Researcher: The target is UPF0235 protein CMH53_03495 from Myxococcales bacterium: MDLNDQWACVRPSAEGVVVSIRLQPNARRSGVKGFWQQSIRIAVGAPPIEGRANTALLSWLSTQLDVPKNEIRWVRGQHSRDKRLWLPISQRVFIERIRSLLGS

The starting nanobody, numbered sequentially like the target: EVQLVESGGGLVQTGGSLRLSCTASGSSFRLYNMGWYRQVPGTQYELVAGIFYDGEKIYEDSVKGRFTISRDNAKNTLYLQMNSLKPEDTGMYYCAGNDIKSGKYSWGQGTQVTVSS

The two are predicted to dock like this:
């Protein structure tokens, strides 16, 4: 597993990971749109109204990473397209799941 | 991977314009998210403008309305049109981009932009 610049978007923290996400709302389909800077770009179908796009992002992450939605924590960026979230999974699990989604 | 070469920098008076170009060699430029970054001495690099592989654009607040990023995938070229230049726009400007699948970054060597009062 290569953990250098490619995966700077995910860092171990407090028995989980902190993930840096660039959110793209109003997408036709939700999904991983690739890397951007030190973030992973994620698209959601919800409109760019902060509450709706945020809810869609948390739901999508919960489904794709098999994490209870109420266990995902905001670190920063609730009011920004540039988000940081904490998730209760290992860095390896996060990378494996995202890599599979990039391949689809 | 791509190799990036910037051009178009120079000395310009306040209120003037410059057009930066960045030519990519190698394959798959169309699958790169691209950006222009600048560094003012004593500061960190900052993204000035970005353009995703699918055409969506992003700008730093201080340049909105004055700078326009664009790309021509047929020519493997990224552009930055800089209008209404200010002394605070002075810095070394870098073309950079990342492969959307691997996340690997490529960086140019930079082109100097100097805006005099």
């Amino acid at each position: 597993m290569d953990l250098n610049d490619q995966w700077a978007c995910v860092r171990p923290s407090a028995e989980g990971v902190v993930v840096s996400i660039r959110l793209q709302p109003n997408a036709r389909r939700s999904g991983v749109k690739g890397f951007w800077q030190q973030s992973i770009r994620i698209a959601v179908g919800a409109p760019p109204i902060e509450g709706r796009a945020n809810t869609a992002l948390l739901s999508w992450l919960s489904t794709q990473l098999d994490v209870p939605k109420n266990e995902i924590r905001w670190v920063r960026g609730q009011h920004s397209r540039d988000k940081r979230l904490w998730l209760p999974i290992s860095q390896r699990v996060f990378i494996e799941r995202i890599r599979s989604l990039l391949g689809s | 991977e791509v190799q990036l070469v910037e051009s178009g920098g120079g000395l310009v008076q306040t209120g003037g314009s410059l057009r930066l170009s960045c030519t990519a060699s190698g394959s798959s430029f169309r699958l790169y998210n691209m950006g222009w970054y600048r560094q003012v001495p004593g500061t960190q690099y900052e993204l000035v403008a970005g353009i995703f592989y699918d055409g969506e654009k992003i700008y730093e607040d201080s340049v909105k309305g004055r700078f326009t990023i664009s790309r021509d995938n047929a020519k493997n070229t990224l552009y930055l049109q800089m209008n209404s230049l200010k002394p605070e726009d002075t810095g070394m400007y870098y073309c950079a981009g990342n492969d959307i699948k691997s996340g690997k970054y490529s960086w140019g060597q930079g082109t100097q932009v100097t805006v005099s009062s």

Modeller: All structures and binding effects here are computed, and would need experiments to confirm them.

Researcher: What's the effect of I100Y in CDR3 on binding?

Modeller: Positive, and strongly so in the prediction. Tyr100 keeps the backbone-to-backbone hydrogen bond that isoleucine makes with target Phe35, so the contacts don't explain the gain. This mutant becomes the running best.

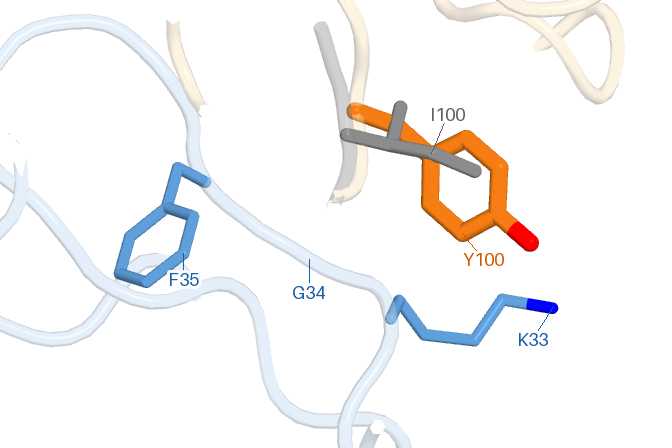
I100Y beside target Lys33, Gly34 and Phe35, with the old side chain gray, the new one orange and target residues blue. The close-ups each come from a single predicted structure, whose polar contacts are dashed; a bond that most other predictions lack is treated as absent in the text.

Researcher: Predict the consequence of N33R, G103A and Y105R for target engagement.

Modeller: Probably much weaker engagement, with no reliable docking. In the running best, CDR1's Asn33 hydrogen-bonds to the backbone of target Phe35 and rests against Trp36. In CDR3, Gly103 makes little contact, while Tyr105 bonds to target Gln37's backbone. Long, charged arginines may disrupt those bonds, but no single mutation can be blamed.

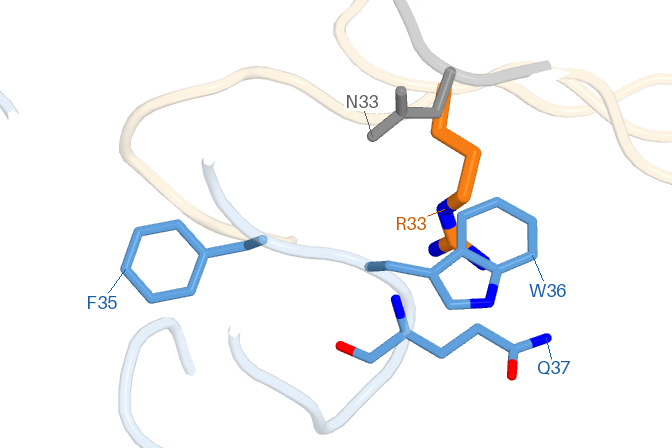
N33R laid onto the earlier design's pose, near target Phe35, Trp36 and Gln37.

Researcher: Tell me what E56Y, G103I and Y105E do to affinity.

Modeller: They raise predicted affinity, giving a new running best. CDR2's position 56 trades salt bridges with target Arg22, Arg41 and Arg81 for contact with Gln24. Ile103 nestles against target Gln6 and Gln38, its backbone bonding to Gln6, while Glu105 only grazes Gln37. Binder Tyr100 also gains target Leu102, and binder Asp54 loses its bridge to Lys33. Filling the space beside glycine may help, though the three share the credit.

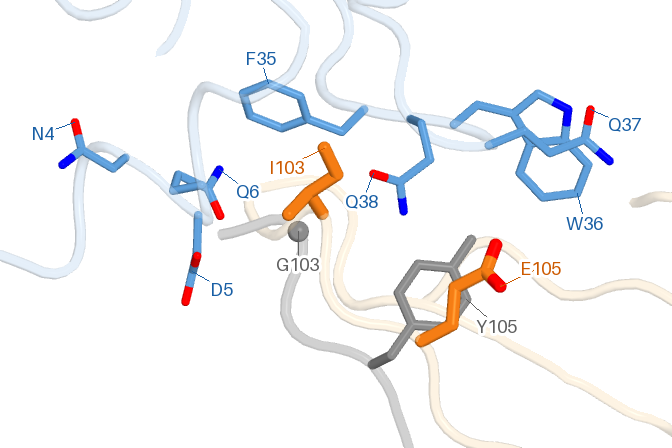
G103I and Y105E near target Gln6, Phe35, Gln37 and Gln38.

Researcher: Is it true that D54E, N98D and S102G would leave binding unaffected?

Modeller: No, predicted binding drops sharply, and the complex becomes uncertain. Binder Asp54 normally pairs with target Arg41, and Asn98 bonds to the backbone of target Phe35; Ser102 hardly engages. Glutamate changes the charge's reach, and aspartate lacks asparagine's hydrogen-bond donor. Either could matter.

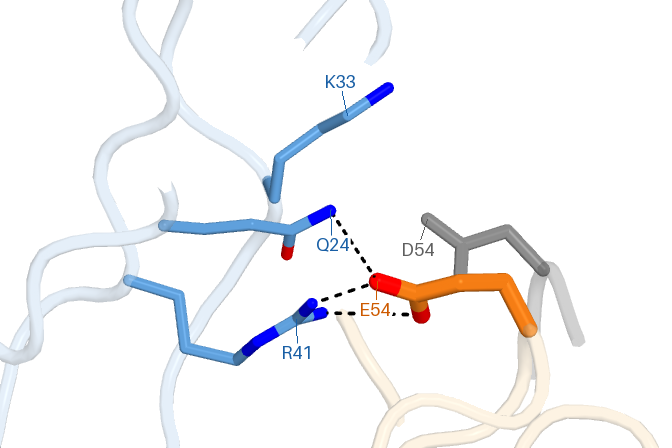
D54E near target Gln24, Lys33 and Arg41.

Researcher: With K101E, S102N and E105F in CDR3, would you call the result a stronger or weaker binder?

Modeller: Much weaker, by prediction, with no dependable binding arrangement. Binder Lys101 lies against target Leu102 and bonds through its backbone to Gln6, whereas Ser102 and Glu105 make only glancing contact. That makes the charge reversal a suspect, though it isn't tested alone.

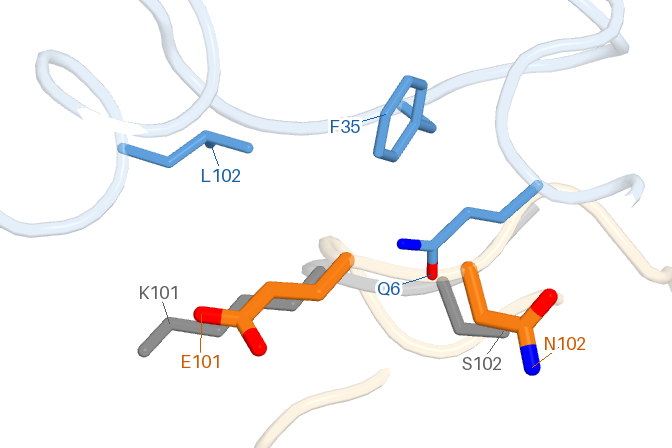
K101E and S102N near target Gln6, Phe35 and Leu102.

Researcher: What's the effect of F52Y in CDR2?

Modeller: Negative, in the prediction. Both rings sit against target Trp36 and Arg41. Binder Ile103 gains target Cys9, but Tyr100 and Lys101 lose target Leu102. The added hydroxyl may nudge the binder into a poorer fit.

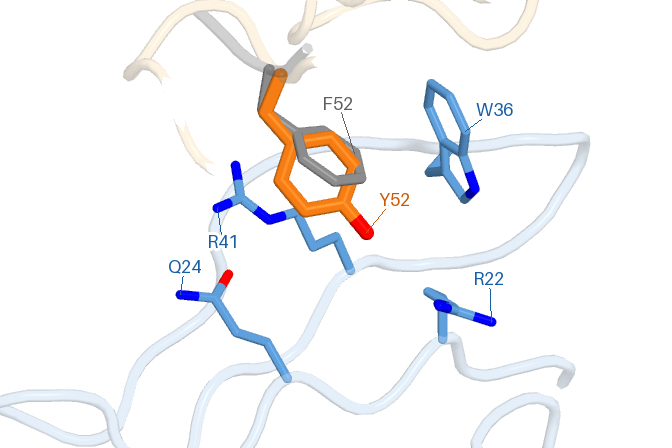
F52Y near target Arg22, Gln24, Trp36 and Arg41.

Researcher: Predict the consequence of Y56E, Y100F and E105L.

Modeller: Probably weaker engagement. Glu56 only skims target Gln24, Arg41 and Arg81, without its earlier salt bridges. Phe100 keeps the backbone bond to target Phe35 but loses Leu102, and Leu105 finds no lasting partner. Binder Asp54 regains target Lys33, but binder Ile58 leaves Trp36. The losses are too scattered to assign to one mutation.

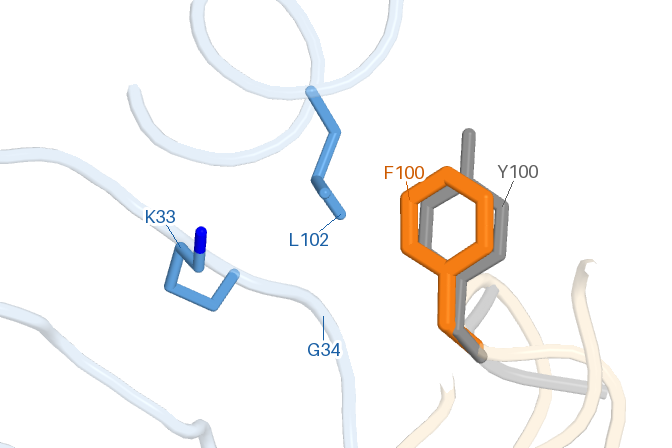
Y100F near target Lys33, Gly34 and Leu102.

Researcher: Tell me what I103P does to affinity.

Modeller: It lowers predicted affinity greatly. Pro103 contacts target Gln6, Trp7 and Phe35 and makes a backbone bond to Gln38. However, the backbone bonds from binder positions 101 and 103 to Gln6 both vanish, as does Tyr56's contact with target Gln24. Proline has no backbone NH and restricts the loop, which may explain the cost.

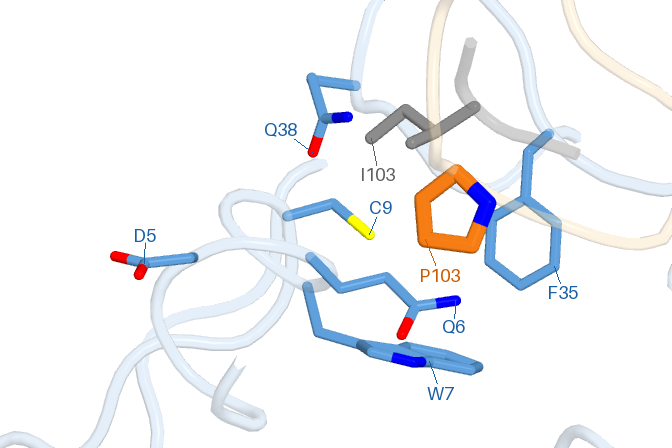
I103P among target Gln6, Trp7, Phe35 and Gln38.

Researcher: Is it true that Y56F would leave binding unaffected?

Modeller: No, computed binding falls a long way. Phe56 lies against target Gln24 just as tyrosine does, so the contacts offer no explanation. Only the hydroxyl is removed, suggesting that this polar patch suits a ring with a polar tip.

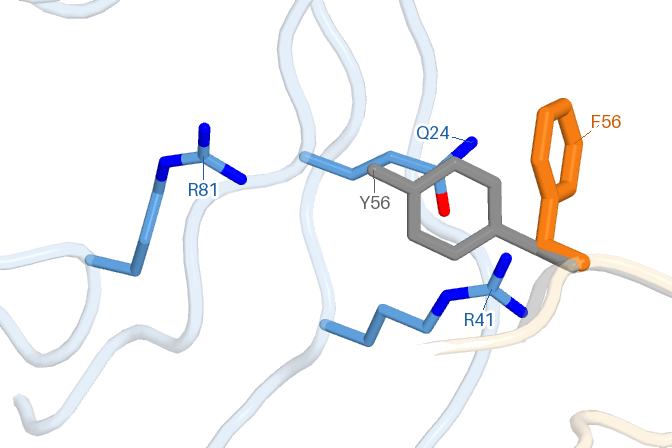
Y56F near target Gln24, Arg41 and Arg81.

Researcher: Does S102A make a stronger or weaker binder?

Modeller: Neither; it is predicted to be comparable. Serine and alanine both just brush target Gln6 and Phe35, so the hydroxyl seems dispensable. Binder Ile103 gains target Cys9 and Phe35, while Tyr100 loses Leu102. The running best keeps serine.

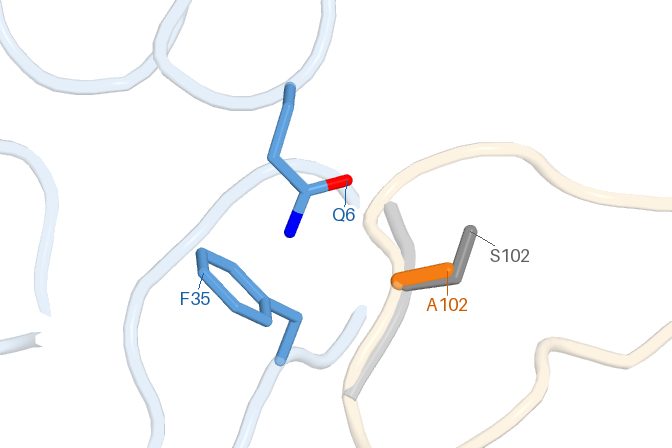
S102A near target Gln6 and Phe35.

Researcher: What's the effect of G35P, F52I and D54P together?

Modeller: Strongly negative, as modelled. CDR1's Pro35 meets target Trp36 more fully than glycine, and Ile52 retains Trp36 and Arg41. But Pro54 gives up the Arg41 salt bridge, and binder Asn98 loses its bond to Phe35. A new backbone bond from binder Tyr53 to Arg41 apparently can't compensate, though the individual effects are inseparable.

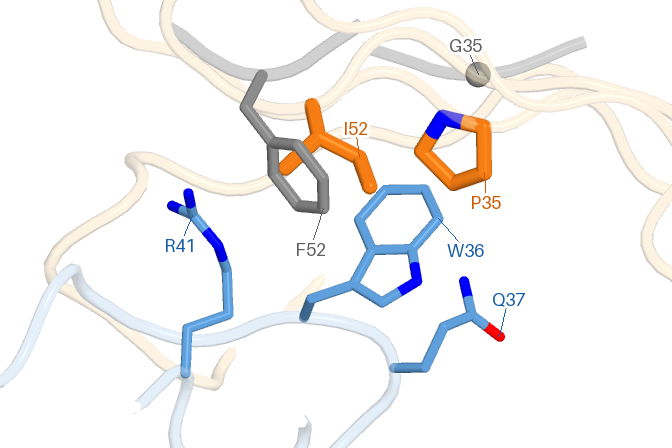
F52I and G35P near target Trp36, Gln37 and Arg41.

Researcher: Predict the consequence of I58Y in CDR2.

Modeller: Probably weaker engagement. Isoleucine leans on target Trp36, whereas tyrosine loses it and only grazes Arg22. Binder Tyr56 gains a hydrogen bond to target Arg81, seemingly too little to offset a poorly fitting ring.

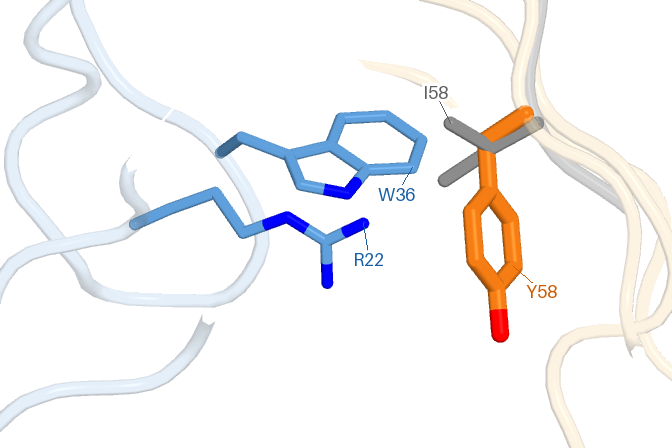
I58Y near target Arg22 and Trp36.

Researcher: Tell me what I103F does to affinity.

Modeller: It is expected to lower it. The ring reaches target Trp7, Cys9, Phe35 and Gln38, but binder positions 101 and 103 lose their backbone bonds to Gln6. As with proline, new nonpolar contact doesn't seem to replace those bonds.

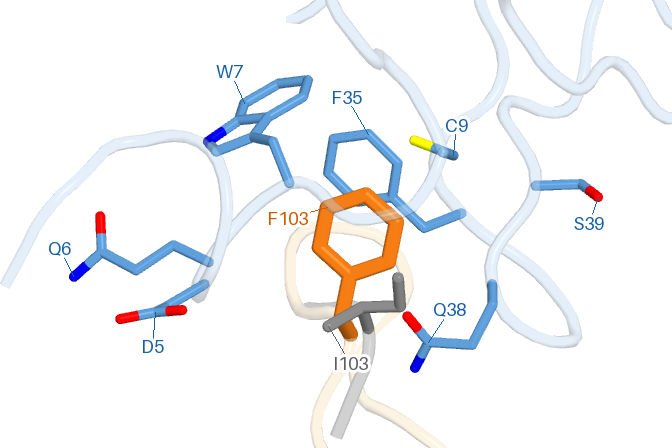
I103F among target Gln6, Trp7, Cys9, Phe35 and Gln38.

Researcher: Is it true that D54Q would leave binding unaffected?

Modeller: No, predicted binding drops steeply, with no trustworthy placement on the target. Neutral glutamine cannot reproduce aspartate's salt bridge to target Arg41. This mutation stands alone, so it is the clearest sign that a short acidic side chain matters here.

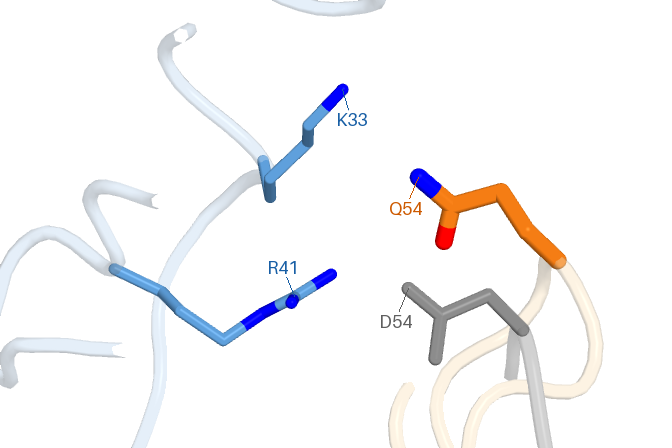
D54Q near target Lys33 and Arg41.

Researcher: Would M34I in CDR1 give a stronger or weaker binder?

Modeller: Weaker, in the prediction. Both residues have only marginal contact with target Trp36, which leaves the result unexplained. This position usually faces the nanobody's core, where a branched side chain might disturb the loop's support.

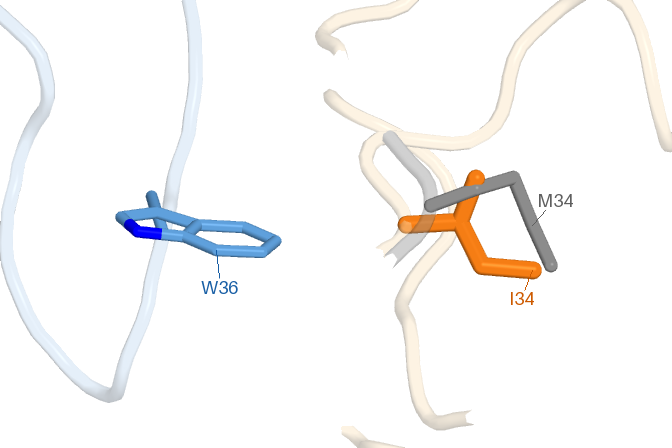
M34I near target Trp36.

Researcher: What's the effect of F52L?

Modeller: Positive, as computed, and it joins the running best. Leucine contacts target Trp36 and Arg41 just as phenylalanine does, so no new partner explains the gain. Given the tyrosine result, a smaller nonpolar side chain may fit more comfortably, although the isoleucine mutant, with its two prolines, can't confirm that.

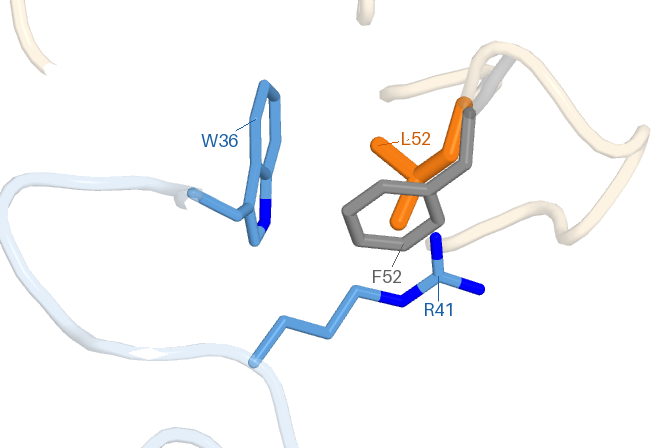
F52L beside target Trp36 and Arg41.

Researcher: Predict the consequence of Y56V, I58T and N98P.

Modeller: Probably far weaker engagement, and no convincing complex emerges. The mutant replaces the binder side chains meeting target Gln24, Trp36 and the Phe35 backbone, respectively. Valine and threonine reach less far, and proline cannot donate a hydrogen bond, so any of them could contribute.

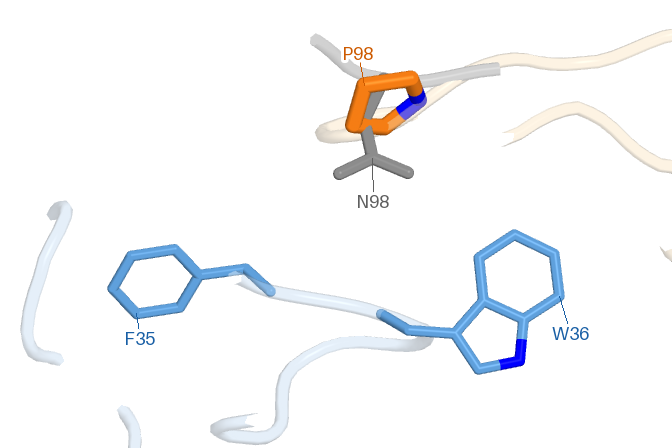
N98P laid onto the earlier design's pose, near target Phe35 and Trp36.

Researcher: Tell me what I58E does to affinity.

Modeller: It raises predicted affinity and is carried forward. Where isoleucine offers only nonpolar contact with target Trp36, glutamate hydrogen-bonds to it and forms salt bridges with Arg22 and Arg81. Binder Glu105 also gains a bond to target Gln38, while Lys101 loses Leu102. The acid probably suits these arginines, left without salt bridges since E56Y.

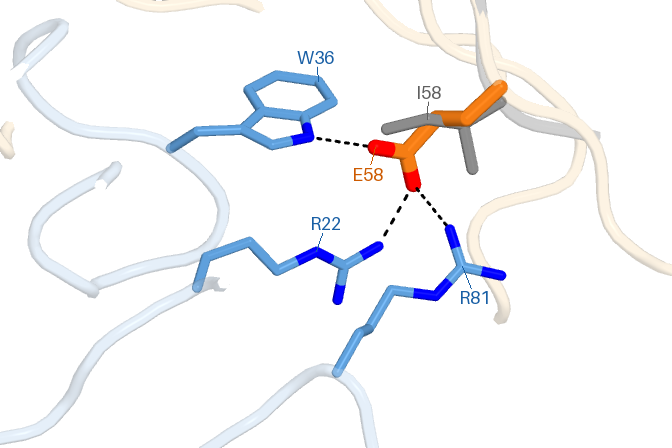
I58E with target Arg22, Trp36 and Arg81.

Researcher: Which design is best overall?

Modeller: That mutant, carrying F52L, E56Y, I58E, I100Y, G103I and Y105E. It is predicted to bind far better than the start, with a confidently modelled interface: EVQLVESGGGLVQTGGSLRLSCTASGSSFRLYNMGWYRQVPGTQYELVAGILYDGYKEYEDSVKGRFTISRDNAKNTLYLQMNSLKPEDTGMYYCAGNDYKSIKESWGQGTQVTVSS

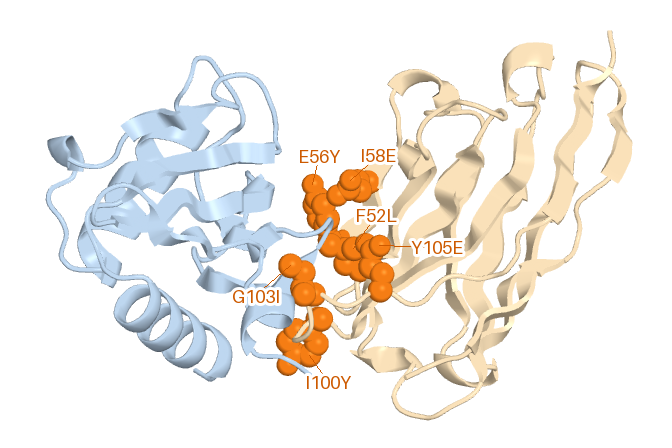
The final complex, with the target pale blue, the binder pale orange and side chains that differ from the start as orange spheres.

Researcher: What does this target want from a binder?

Modeller: The predictions favor a grip centred on target Phe35 and Trp36. Binder Asn33, Asn98 and Tyr100 bond to Phe35's backbone, while Leu52 and framework Leu47 give Trp36 nonpolar contact. Framework Tyr37 bonds to target Gln37.

In CDR2, they favor acids facing the target's arginines, Asp54 for Arg41 and Glu58 for Arg22 and Arg81, with Tyr56 and its hydroxyl beside Gln24. In CDR3, they favor tyrosine at 100 and isoleucine at 103, with the backbones of 101 and 103 bonded to target Gln6. Position 102 tolerates serine or alanine.

They argue against neutralizing Asp54, removing Tyr56's hydroxyl, placing tyrosine at 52 or 58, introducing isoleucine at 34, or putting proline or phenylalanine at 103.